Client: My target is the sulfur carrier protein FdhD from Gammaproteobacteria: MIEMTASKIKGSSCVFAVNEKGQSIEIELVEERALTIYIDKKEIVTLMTMGSFPELLVLGYLKNQTFFETIGDIKVLQVDWQTNAAVIVSSKKNPNIEKLKARRTITSGCGQGTMFGNVVESLKEQVLAKRSIEQSVLYYLLNHFGQRNQVYKKAGAVHGCALCKGKEVLFFVEDVGRHNAVDTIAGHMWLKGIKGDDCVFYTTGRLTSEMVIKVAQMGVPILLSRSGATKMGFELACEFGVTLISRAKGQHFQVLNGAERIVFDVTA

The starting minibinder is: MTMAEVIREYVEEHRSEFTDEEFKVLKGVMYVAIYLIEAPYKLYVKLIKYYSKKYPRLTEDFLFNLAEEINKKLNQ

How does it sit?

Consultant: All structures and binding changes here are predictions, not measurements. The binder's second helix lies across target strands bearing Y38, V76, Q78, V87 and V89. Its third helix meets target D80 and the loop residues Q82 and T83, while binder K27 and E38 form salt bridges with target E3 and K41, respectively.

Client: The first mutant has A to M at position 4 and Y to N at position 31. A4 grazes target V89, and Y31 rests on target V76 and V89.

Consultant: Predicted affinity falls, and no reliable pose emerges. Asparagine probably covers the valines poorly, though either mutation could be responsible.

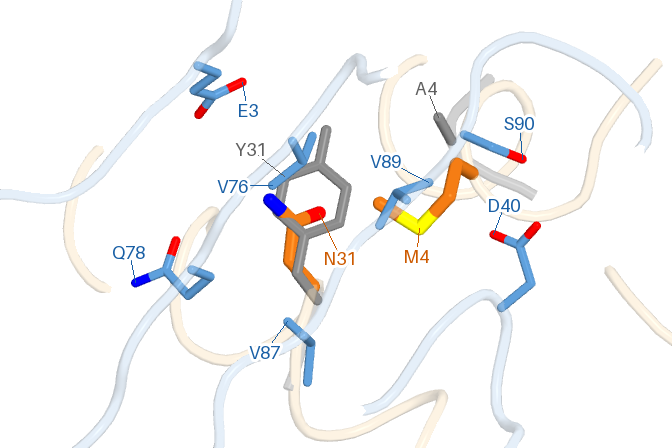
Y31N and A4M overlaid on the parent pose near target V76 and V89, with old side chains gray, new ones orange and target residues blue. In every panel, a dashed line is a polar contact in that particular model; the text follows the consensus of the predictions, so the two can differ.

Client: What about L to F at position 47 and Y to K at position 50? These third-helix residues touch target T83 and Q82, respectively.

Consultant: The pair lowers predicted affinity and leaves the placement uncertain. Extra bulk or a lost ring may disturb the fit against that loop.

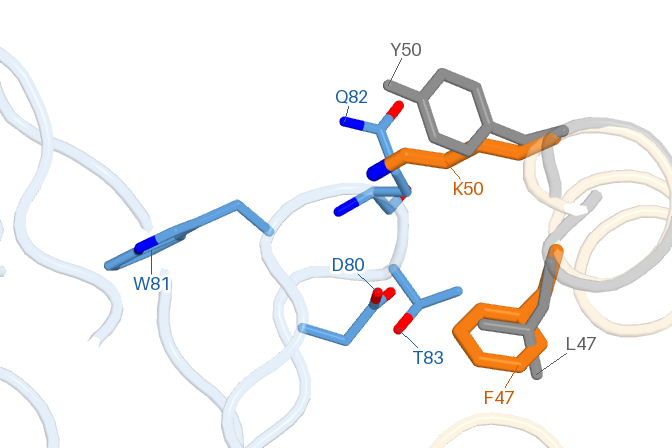
L47F and Y50K overlaid on the parent pose near target Q82 and T83.

Client: And Y to K at position 31 with V to F at position 32? Y31 covers target valines, and V32 meets target Q78 and V87.

Consultant: Predicted affinity drops, with no dependable pose. Charge beside the valines or crowding from phenylalanine could explain it.

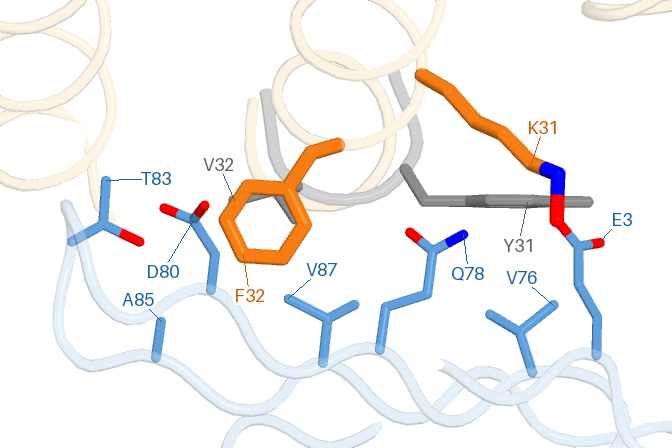
Y31K and V32F near target V76, Q78 and V87.

Client: Next is K to H at position 27 with Y to L at position 51. K27 pairs with target E3, and Y51 hydrogen-bonds to target D80.

Consultant: This mutant falls in predicted affinity, and its position is unresolved. Histidine is mostly neutral and leucine has no hydroxyl, so both polar links are probably compromised.

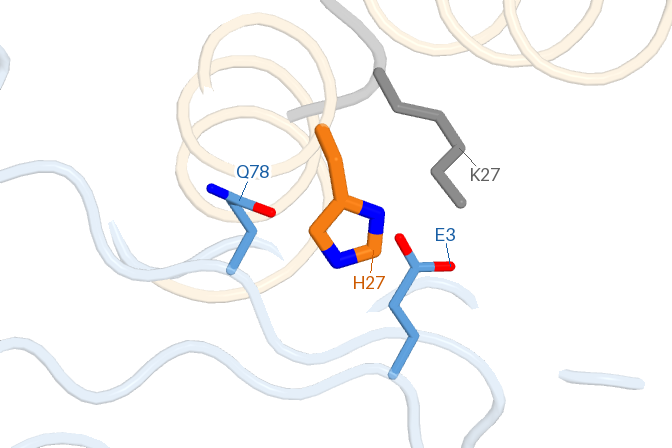
K27H overlaid on the parent pose near target E3 and Q78.

Client: Take Y to F at position 35, in the second helix. Y35 lies against target residues 38 to 41 and 87 to 89, hydrogen-bonding to D40 and the backbone of D40 and I88.

Consultant: Predicted affinity rises sharply, making this the parent sequence. Phenylalanine keeps the same neighbors without those hydrogen bonds. Binder Y31 leaves target V89 and hydrogen-bonds to target E3, while binder V32 reaches target D80. Perhaps accommodating the tyrosine's tip costs more than its bonds repay.

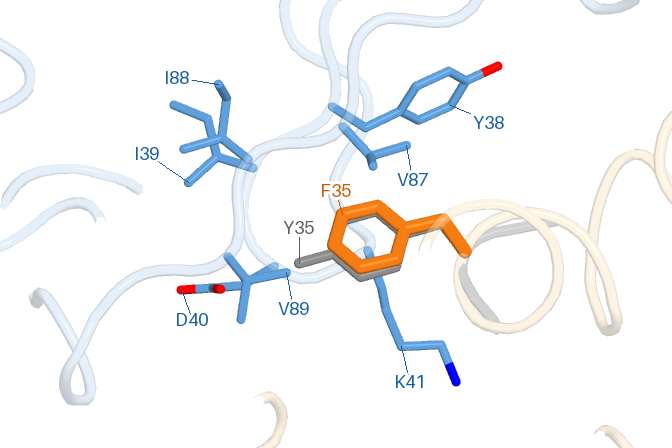
Y35F among target Y38, D40, K41 and V87.

Client: How about E to S at position 9, in the first helix, and A to E at position 39, in a loop? Neither has a steady target contact.

Consultant: Predicted affinity goes up, and both mutations carry forward. Neither new residue holds a steady contact either. Binder Y51 gains packing against target D80, but the cause of the rise is unclear.

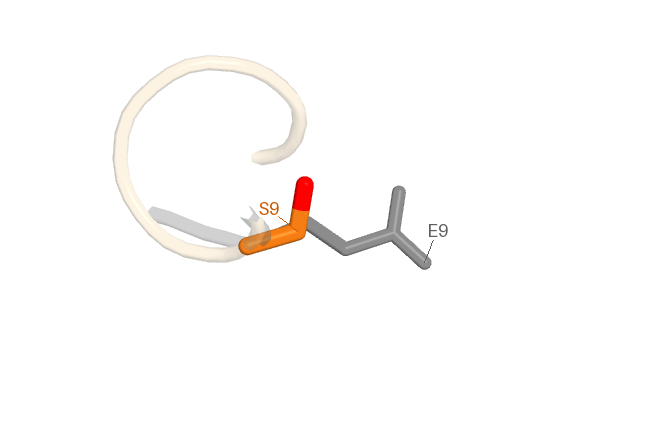
E9S, with no target residue close enough to draw.

Client: And G to I at position 28? That second-helix glycine only brushes target Q78.

Consultant: There is a large fall in predicted affinity, and no convincing pose. The helix probably passes too close to the target for a branched side chain.

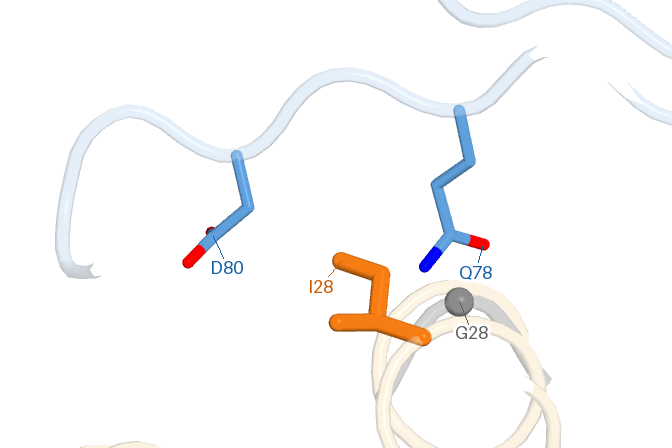
G28I near target Q78 and D80.

Client: Now F to S at position 35, where the ring touches target residues 38 to 41 and 87 to 89.

Consultant: Predicted affinity rises, and this becomes the parent sequence. Serine touches only target V87, against which binder V32 now also packs. A smaller residue may let the helix settle better, so extensive contact need not mean a favorable fit.

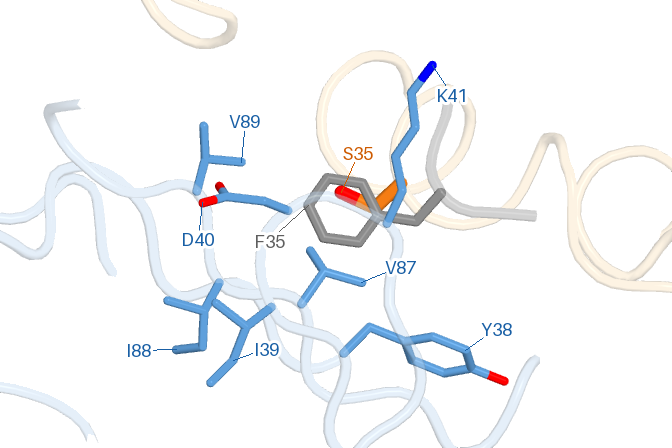
F35S near target Y38, K41 and V87.

Client: What of A to W at position 4? In the parent sequence, this first-helix alanine rests against target K75.

Consultant: Predicted affinity is essentially unchanged, so alanine stays. Tryptophan keeps K75, reaches target V89 and hydrogen-bonds to target E3, but binder R8 loses its salt bridge to E3. The gains and loss may cancel.

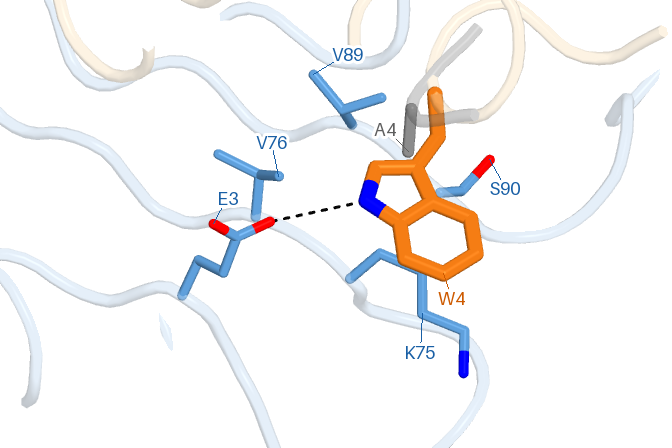
A4W near target E3, K75 and V89.

Client: Consider L to I at both positions 36 and 43. L36 touches target Y38, T83 and A85, and L43 touches T83.

Consultant: Together they reduce predicted affinity. I43 keeps T83, but I36 loses A85, and binder E38 loses its salt bridge. Binder E39 hydrogen-bonds to target Y38 yet approaches the like-charged target E43. Branching nearer the backbone may spoil the fit at either position.

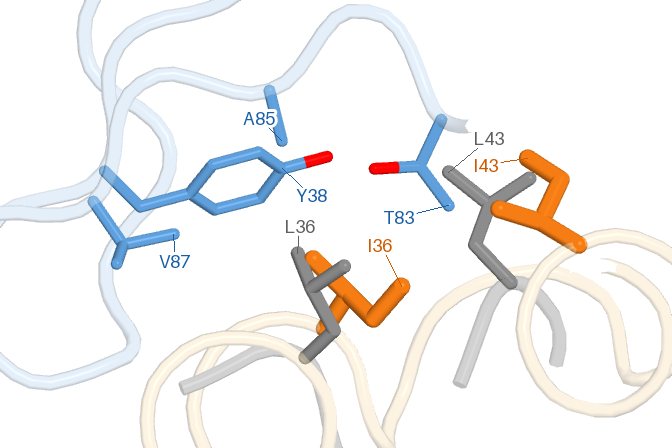
L36I and L43I near target Y38, T83 and A85.

Client: Then V to K at position 32 with Y to A at position 50? V32 sits against target Q78, D80 and V87, and Y50 against target Q82.

Consultant: Predicted affinity falls steeply, with no trustworthy pose. Burying lysine could be costly, as could uncovering Q82.

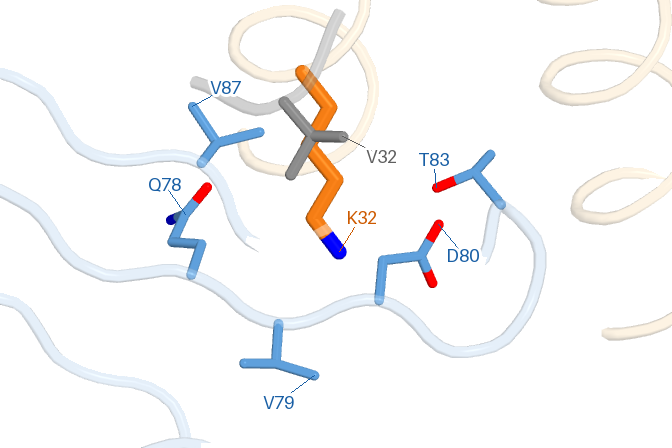
V32K near target Q78, D80 and V87.

Client: What does L to Y at position 36 do, where leucine meets target Y38, T83 and A85?

Consultant: It lowers predicted affinity. Tyrosine keeps all three and hydrogen-bonds to T83, but binder L43 loses T83, and binder E39 again nears target E43. The ring may displace its neighbors.

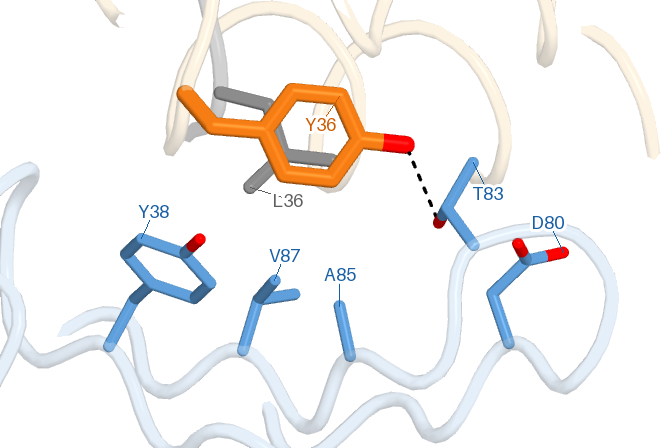
L36Y near target Y38, T83 and A85.

Client: And Y to F at position 51, whose tyrosine hydrogen-bonds to target D80?

Consultant: Predicted affinity plunges. Phenylalanine has no lasting target contact, the binder shifts, and binder R8 and Y31 both lose target E3. Since only a hydroxyl is removed, its bond to D80 likely anchors the pose.

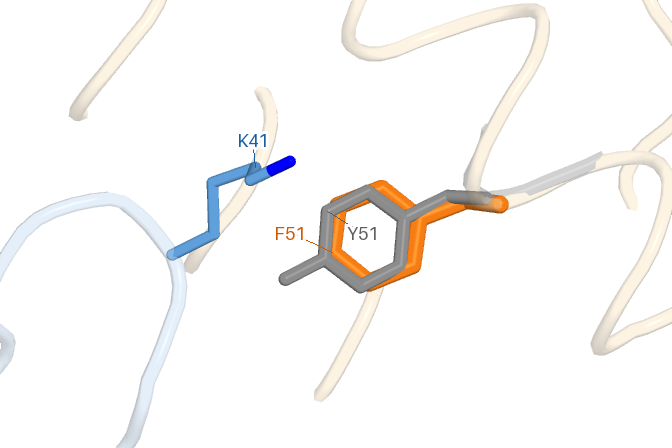
Y51F near target K41, with the parent binder overlaid on the new pose.

Client: Suppose V to M at position 32 comes with Y to Q at position 50. V32 contacts target Q78, D80 and V87, and Y50 contacts target Q82.

Consultant: A large drop in predicted affinity follows, and the pose is indeterminate. Position 32 may lack room even for an uncharged longer chain, or position 50 may need its ring.

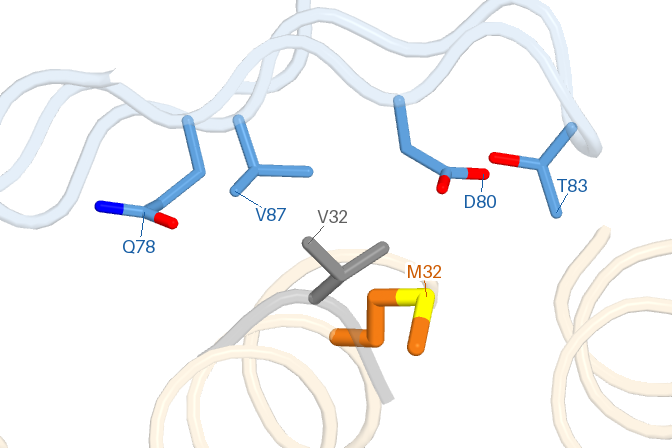
V32M overlaid on the parent pose near target Q78, D80 and V87.

Client: How does L to H at position 47 fare? Leucine lies against target D80 and T83.

Consultant: Predicted affinity declines. Histidine hydrogen-bonds to D80 but loses T83, as does binder L43, and binder V32 loses D80. One polar bond apparently cannot replace that nonpolar packing.

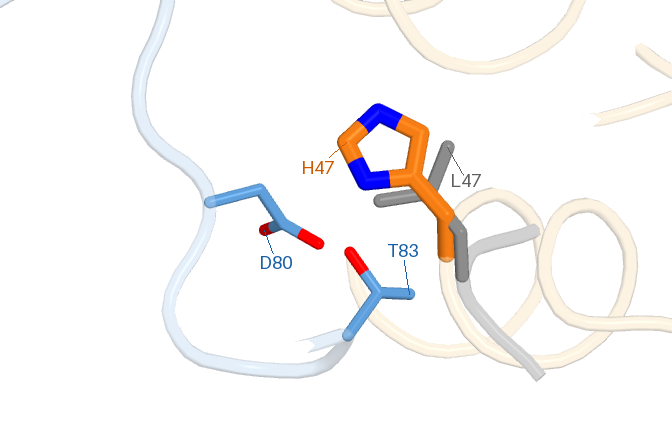
L47H near target D80 and T83.

Client: What about M to K at position 3 with I to F at position 34? M3 lies against target D40, K41 and V89, while I34 skims K41.

Consultant: Predicted affinity falls a long way, without a credible pose. Lysine may repel K41, or phenylalanine may crowd it.

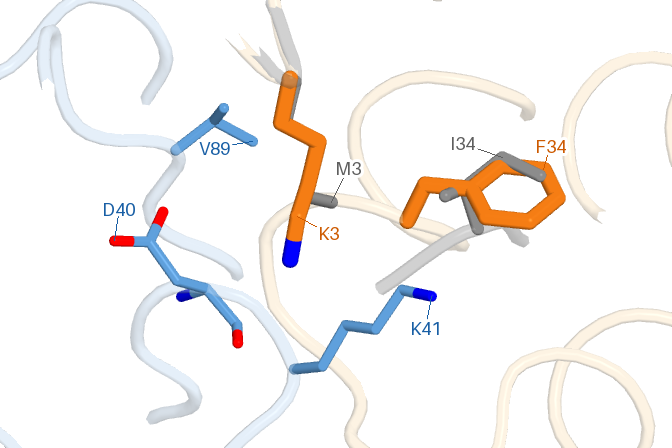
M3K and I34F overlaid on the parent pose near target D40, K41 and V89.

Client: Which design comes out best?

Consultant: The one with serine at positions 9 and 35 and glutamate at 39. Its predicted affinity is far above the start's, and its interface is modelled with confidence: MTMAEVIRSYVEEHRSEFTDEEFKVLKGVMYVAISLIEEPYKLYVKLIKYYSKKYPRLTEDFLFNLAEEINKKLNQ

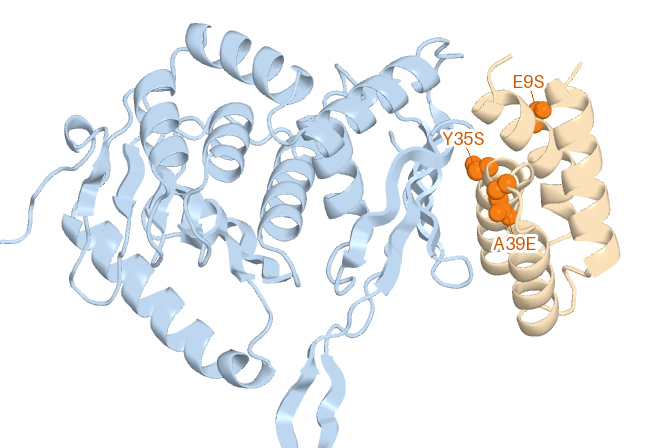
The final complex, with the target pale blue, the binder pale orange and mutated side chains as orange spheres.

Client: So what does this target want?

Consultant: The predictions favor a close-fitting second helix, with glycine at binder position 28 and a small residue at 35. They favor leucines at 36 and 47 around target T83, and tyrosine at 51 to hydrogen-bond with target D80.

Binder M3, Y31, V32, L43 and Y50 supply further packing and K27 a salt bridge to target E3, though the evidence for keeping them comes from paired mutations. Binder R8 also pairs with E3, and binder E38 with target K41.

The predictions argue against adding bulk at 28, 35 or 36, removing the hydroxyl at 51, or trading snug packing for an extra hydrogen bond.